The target is a YlbF family regulator from Bacillota.

Target sequence: MKKLNKEIEEKAKALNQWILDQEVVKEFQKYETLIHNNPDLLNTEEELKDIQKQIVNAKHQGIDCQKLIESYENKRKLFDENPIVYNYLLLKQEVNDLVTQIQDDINEQLQKKVD

Starting nanobody, numbered sequentially along the chain: EVQLVESGGGLVQPGRSLTLSCAASGFTVSGKVMGWYRQAPGKQRELVAAISSVAIFYADSVKGRFTISRDNAKNSIYLQMNSLRPEDTALYYCARPQGDSGGRPRPVWGQGTQVTVSS

Modelled complex:
Amino acid sequence: MKKLNKEIEEKAKALNQWILDQEVVKEFQKYETLIHNNPDLLNTEEELKDIQKQIVNAKHQGIDCQKLIESYENKRKLFDENPIVYNYLLLKQEVNDLVTQIQDDINEQLQKKVD
Amino acid sequence: EVQLVESGGGLVQPGRSLTLSCAASGFTVSGKVMGWYRQAPGKQRELVAAISSVAIFYADSVKGRFTISRDNAKNSIYLQMNSLRPEDTALYYCARPQGDSGGRPRPVWGQGTQVTVSS
Repeated sequence: MKKLNKEIEEKAKALNQWILDQEVVKEFQKYETLIHNNPDLLNTEEELKDIQKQIVNAKHQGIDCQKLIESYENKRKLFDENPIVYNYLLLKQEVNDLVTQIQDDINEQLQKKVD
Repeated sequence: EVQLVESGGGLVQPGRSLTLSCAASGFTVSGKVMGWYRQAPGKQRELVAAISSVAIFYADSVKGRFTISRDNAKNSIYLQMNSLRPEDTALYYCARPQGDSGGRPRPVWGQGTQVTVSS
């Protein structure tokens, strides 16, 4: 039991390292860093998170939040129109597709092996 | 139907210039994020330059050498490529975002125009 759990952990680390070595993941990390090093983008991202929390709270309390929704949508549009953010979101989707393909391949192999 | 058609590629010697054009149909380029991407065989597609209503972006590898521009009357974007290097050899294509909902960008790509920089 404990030895098998350590073996699983080691194989998971190897797979994670292989994923990190993929060029699409390196490009994604480059754009993640570009956003992190941009104070205006970081501030906009935090403001969007704060507005979203206010919307969730208002809906749970039954308070009208239409103005908050409009503010969120307007600020979200400006954020998404930044070329750095746009390419980051594109790369994020490509990385998610890679991870999903790995998950699907593993699941397919497990089902074939039994029969 | 949304289409992007790139042109202006070719074989050039290092240090020379090319201008790439991208003509859009089925949507207007005004106010949109539009970008030039490139991909060499076996390499990851990379953003070279992008233009929006609020900003212009250049990859570090092309800053000072490439200029992106937009002509709304011709519904086109351009990439002026100066001081070309062999490392700039790639298939170049333009892109626009496919919708702006849900944070799942799926750009529309053109077929691309080949740029080959070789002595």

All structures and binding outcomes described here come from prediction, and none has been measured.

The first mutant has glutamine in place of Arg104, in the nanobody's CDR3, and its predicted binding is weaker than that of the start. Arginine forms a hydrogen bond with target Gln93, whereas the mutant cannot be placed reliably on the target. Glutamine can also donate hydrogen bonds, so arginine's reach or charge may be what matters. The starting design remains the current lead.

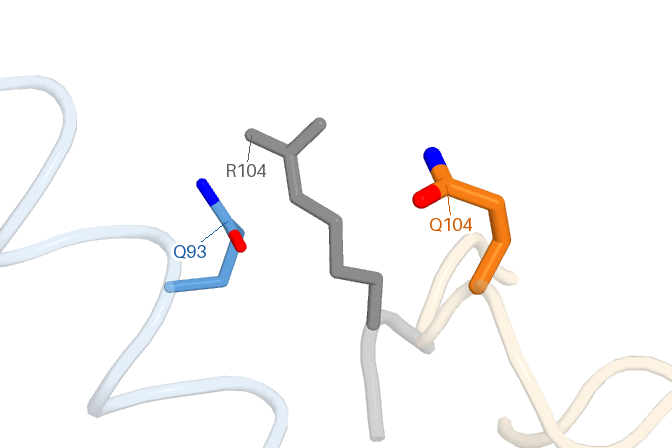
Glutamine (orange) in place of Arg104 (gray), overlaid on the earlier pose, with target Gln93 in blue. Here and below, any dashes link polar atoms that lie close in one sampled model; a bond that most other predictions lack is treated as absent in the text.

With valine in place of Ala55 in CDR2, the design is inferior by the score. The alanine methyl rests against target Pro83, and a branched side chain may crowd that spot, although the mutant's pose is too uncertain to show this. Alanine is retained.

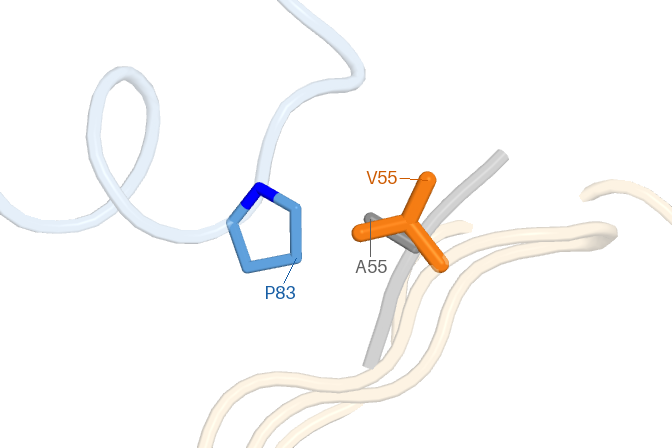
Valine in place of Ala55, overlaid on the earlier pose beside target Pro83.

Tyrosine in place of Phe57, also in CDR2, is computed to be favorable. Both rings lie against target Pro83 and Ile84, but the added hydroxyl also forms a hydrogen bond with target Tyr31. The gain probably comes from adding a polar contact while preserving the nonpolar ones. This mutant becomes the current lead.

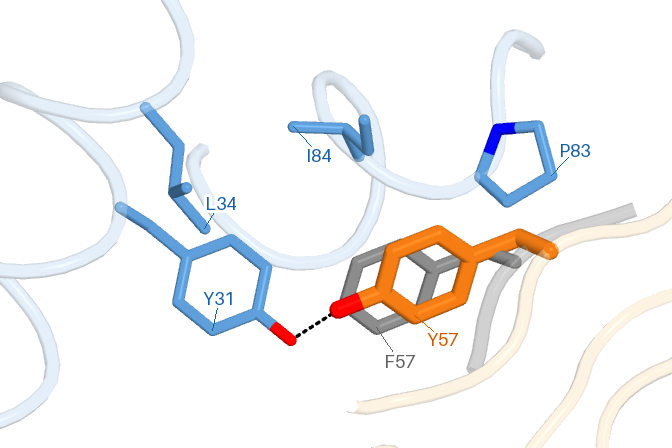
Tyrosine in place of Phe57, with target Tyr31, Leu34, Pro83 and Ile84.

Aspartate in place of Val33, in CDR1, makes predicted binding much weaker. In the current lead, valine sits against target Glu81, and no dependable complex emerges after the replacement. A likely cause is repulsion between two neighboring carboxylates, compounded by the loss of nonpolar surface. The replacement is dropped.

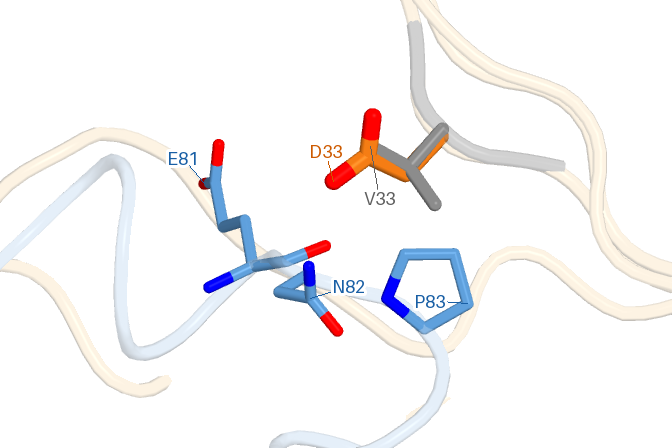
Aspartate in place of Val33, overlaid on the earlier pose with target Glu81, Asn82 and Pro83.

A mutant with glycine in place of Arg104 is far inferior by the score and is set aside. Its binding mode is unresolved, and the arginine only grazes target Gln93 in the current lead, so the contacts do not explain so large a loss. Since glutamine also fares poorly here, arginine may contribute through its charge or by supporting the shape of CDR3.

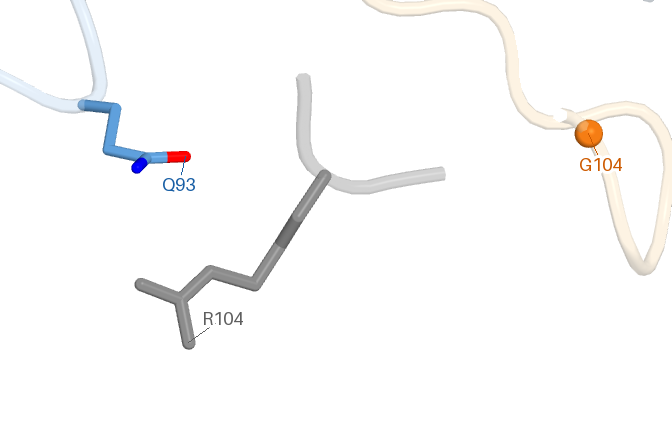
Glycine in place of Arg104, overlaid on the earlier pose near target Gln93.

Serine in place of Pro105, the next CDR3 residue, is computed to be highly unfavorable. The proline ring nestles among Tyr86, Leu89, Leu90 and Gln93 on a target helix, while the mutant has no well-defined position. Small, polar serine is presumably a poor match for this largely hydrophobic patch, and it also frees a backbone that proline restrains. Proline stays.

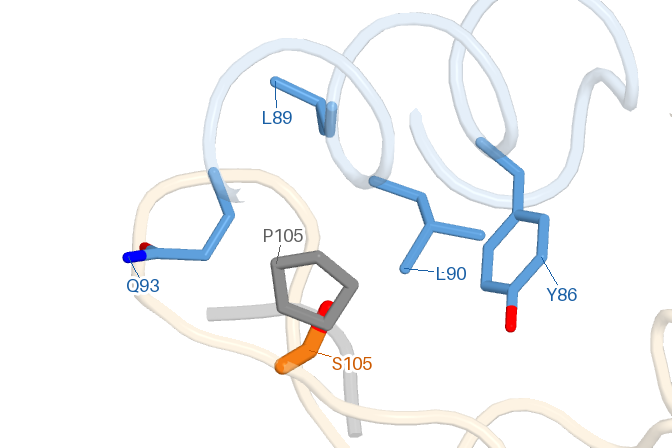
Serine in place of Pro105, with target Tyr86, Leu89, Leu90 and Gln93.

With phenylalanine in place of Gln98 in CDR3, predicted binding is much weaker. Gln98 makes a backbone hydrogen bond to target Tyr86, which another residue could in principle preserve. The bulky ring may instead disturb the loop, but the mutant yields no trustworthy complex in which to check. The current lead is unchanged.

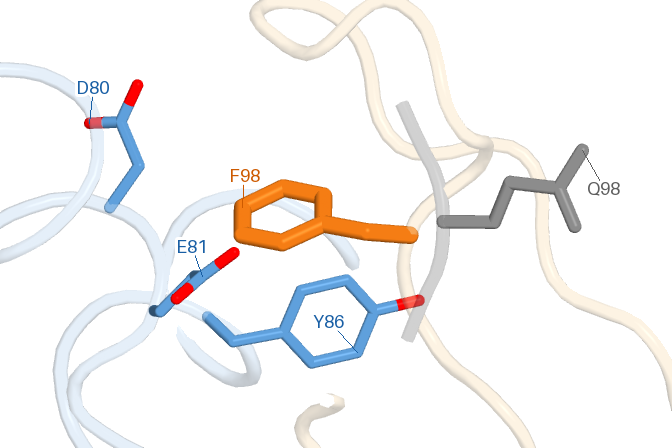
Phenylalanine in place of Gln98, with target Asp80, Glu81 and Tyr86.

Leucine in place of Val33 gives stronger predicted binding. Where valine touches only target Glu81 in the current lead, leucine also reaches Pro83 and Tyr86. Elsewhere, binder Tyr57 now leans on target Tyr31 in addition to hydrogen bonding with it. The longer nonpolar side chain appears to fill the space more completely, and Leu33 is carried forward with Tyr57.

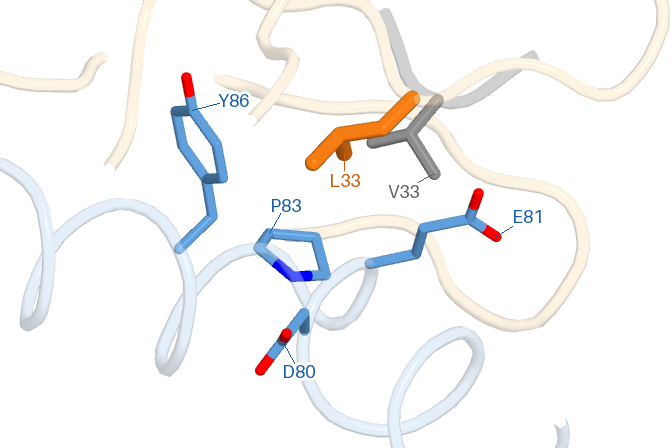
Leucine in place of Val33, with target Asp80, Glu81, Pro83 and Tyr86.

Alanine in place of the new Leu33 is inferior by the score. Of leucine's contacts with target Glu81, Pro83 and Tyr86, only a faint touch on Glu81 survives. Binder Tyr37 also loses its packing against target Asn87, although binder Pro107 gains contact with target Tyr86. The replacements at position 33 together suggest a need for nonpolar bulk, and leucine is kept.

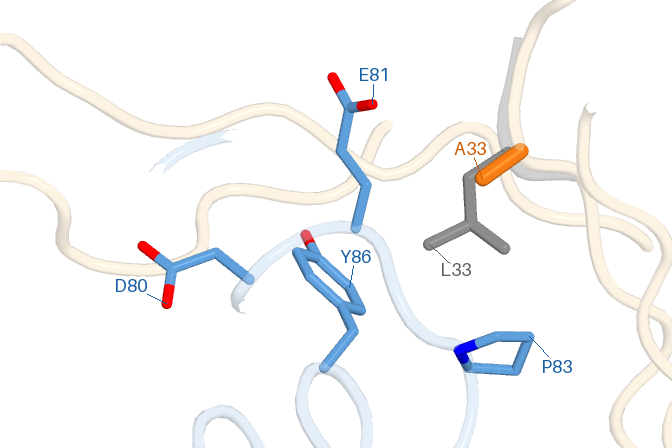
Alanine in place of Leu33, with target Asp80, Glu81, Pro83 and Tyr86.

The mutant carrying alanine in place of Tyr57 has far weaker predicted binding and is discarded. Tyrosine provides a hydrogen bond to target Tyr31 and a broad surface against Tyr31, Pro83 and Ile84. A methyl group can supply neither, which plausibly explains why the mutant finds no convincing fit.

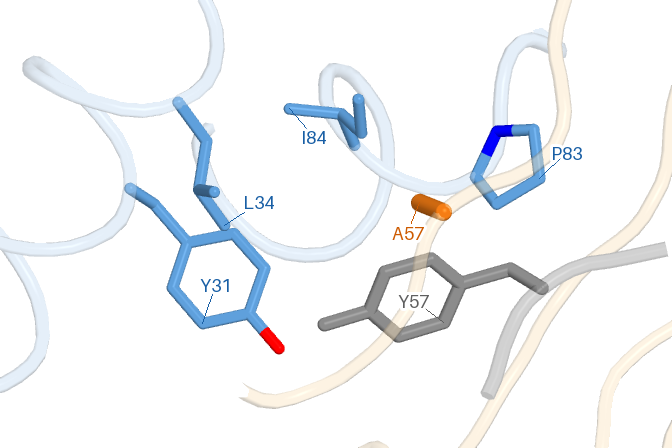
Alanine in place of Tyr57, with target Tyr31, Leu34, Pro83 and Ile84.

Phenylalanine in place of Gly99, in CDR3, is superior by the score. Glycine has no consistent contact with the target, whereas the new ring lies against its Asp80, Tyr86 and Leu89. In the binder's framework, Leu47 gains contact with target Tyr31, and Arg45 loses its salt bridge to target Glu94. The added burial of nonpolar surface seems to outweigh that loss. Phe99 joins Leu33 and Tyr57 in the current lead.

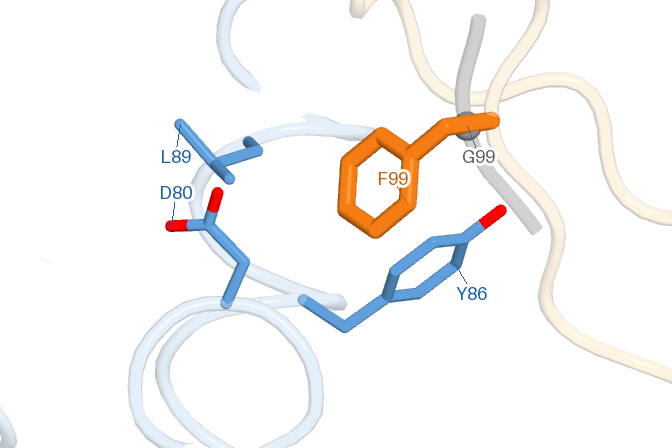
Phenylalanine in place of Gly99, with target Asp80, Tyr86 and Leu89.

Tryptophan in place of Pro107, further along CDR3, is computed to be very unfavorable. Proline rests on target Leu90, and the mutant's placement is uncertain. The large indole may not fit there, or the loop may depend on proline's restricted backbone. The replacement is not adopted.

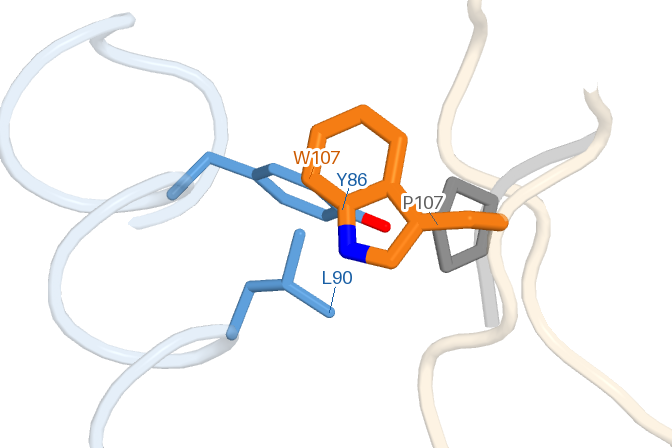
Tryptophan in place of Pro107, overlaid on the earlier pose with target Tyr86 and Leu90.

Glycine in place of Pro105 leaves predicted binding much weaker. Proline's packing against target Tyr86, Leu89, Leu90 and Gln93, and its backbone hydrogen bond to Gln93, give way to glancing contact with Leu90 and Gln93. Binder Leu47 and Tyr57 also stop packing against target Tyr31, and binder Phe99 loses target Asp80. These wider effects suggest that proline helps seat the whole nanobody, and it is retained.

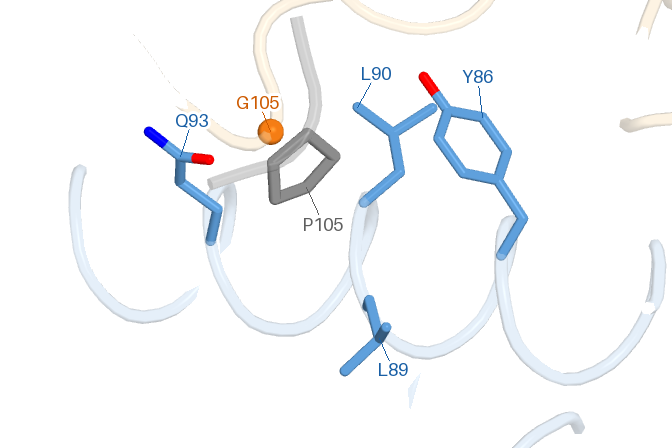
Glycine in place of Pro105, with target Tyr86, Leu89, Leu90 and Gln93.

With glutamine in place of Pro105, the mutant is far inferior by the score. Glutamine still touches target Tyr86, Leu89 and Leu90 and keeps the backbone hydrogen bond to Gln93, though it no longer packs against that residue. However, binder Leu47 and Tyr57 again lose their packing with target Tyr31, and binder Phe99 parts from target Leu89. Taken with serine and glycine, this implies that proline's shape and rigidity matter beyond its direct contacts. The current lead stands.

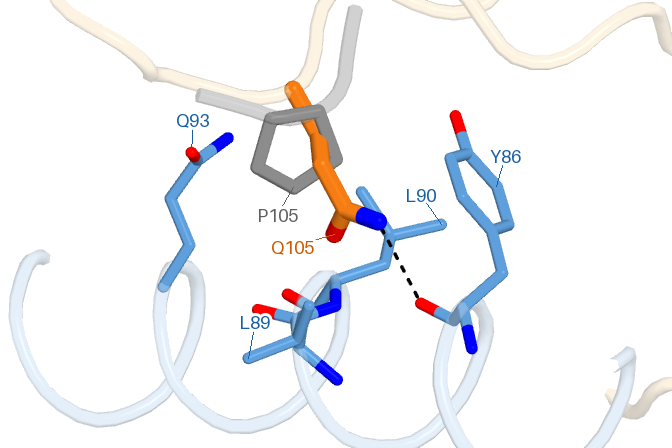
Glutamine in place of Pro105, with target Tyr86, Leu89, Leu90 and Gln93.

Threonine in place of Pro107 is computed to be strongly unfavorable and is not kept. It removes the ring that meets target Leu90, and the resulting complex cannot be modelled with confidence. Because threonine is close to proline in size, bulk alone is unlikely to explain both replacements here. Loss of the backbone restraint would account for both.

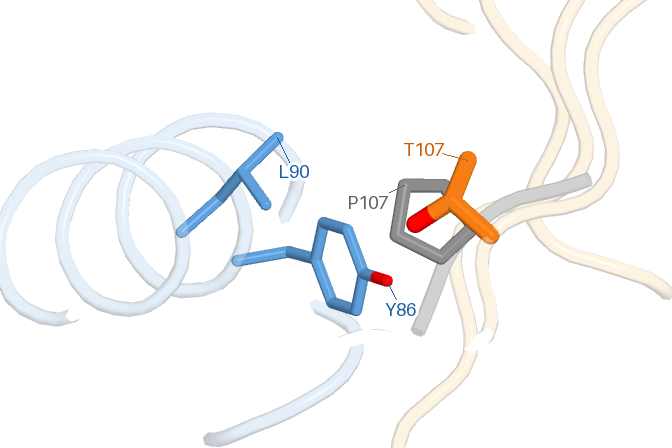
Threonine in place of Pro107, overlaid on the earlier pose with target Tyr86 and Leu90.

Asparagine in place of Arg106, between the two prolines, leaves predicted binding about the same. The backbone hydrogen bond to target Tyr86 persists, while arginine's hydrogen bond to target Gln93 disappears, as does the packing of binder Pro105 against that residue. Binder Arg45 regains its salt bridge to target Glu94, which may compensate. The current lead keeps Arg106.

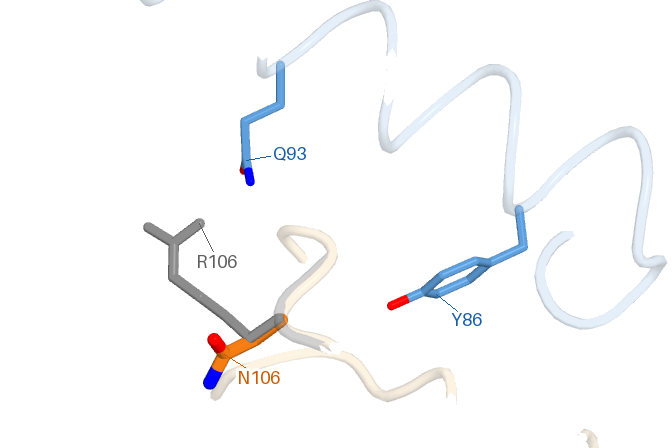
Asparagine in place of Arg106, with target Tyr86 and Gln93.

A mutant with lysine in place of Ser53, in CDR2, is comparable to the current lead by the score. Neither side chain makes a lasting contact with the target, which probably explains why the added length and charge matter little. Serine remains.

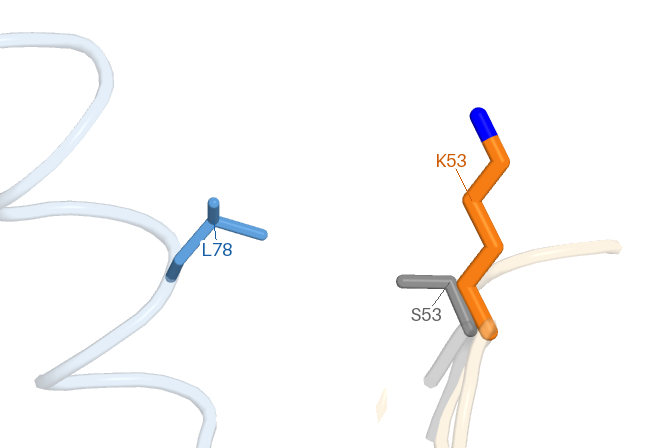
Lysine in place of Ser53, with target Leu78.

The best design overall has leucine in place of Val33, tyrosine in place of Phe57 and phenylalanine in place of Gly99. Its predicted binding is much stronger than that of the start, and its interface is modelled with moderate confidence.

Final sequence: EVQLVESGGGLVQPGRSLTLSCAASGFTVSGKLMGWYRQAPGKQRELVAAISSVAIYYADSVKGRFTISRDNAKNSIYLQMNSLRPEDTALYYCARPQFDSGGRPRPVWGQGTQVTVSS

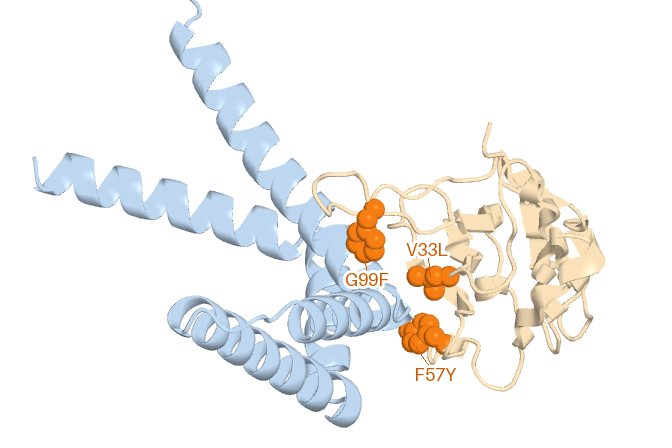
The final complex, with the target in pale blue, the nanobody in pale orange and its changed side chains, Leu33, Tyr57 and Phe99, as orange spheres.

The predictions favor a binder that covers the target's helical surface from Pro83 to Gln93 with well-fitted nonpolar side chains. Binder position 33 does best with leucine, long enough to span target Glu81, Pro83 and Tyr86. Position 57 favors tyrosine, whose ring covers target Pro83 and Ile84 while its hydroxyl reaches Tyr31. Position 99 benefits from an aromatic ring against target Asp80, Tyr86 and Leu89. Prolines are preferred at 105 and 107, where they meet target Leu90 and probably hold CDR3 in shape, and arginine is preferred at 104 despite its sparse contacts. The binder's framework residues Tyr37, Gln44, Leu47 and Trp109 also touch the target, but their importance is untested.

The predictions argue against an acidic residue at binder position 33, trimming 33 or 57 to alanine, enlarging Ala55 to valine, and replacing either Pro105 or Pro107. Aromatic bulk depends on its location, since the phenylalanine favored at 99 is strongly disfavored at 98. Positions 53 and 106 each tolerate the one replacement tried and appear to offer the most freedom.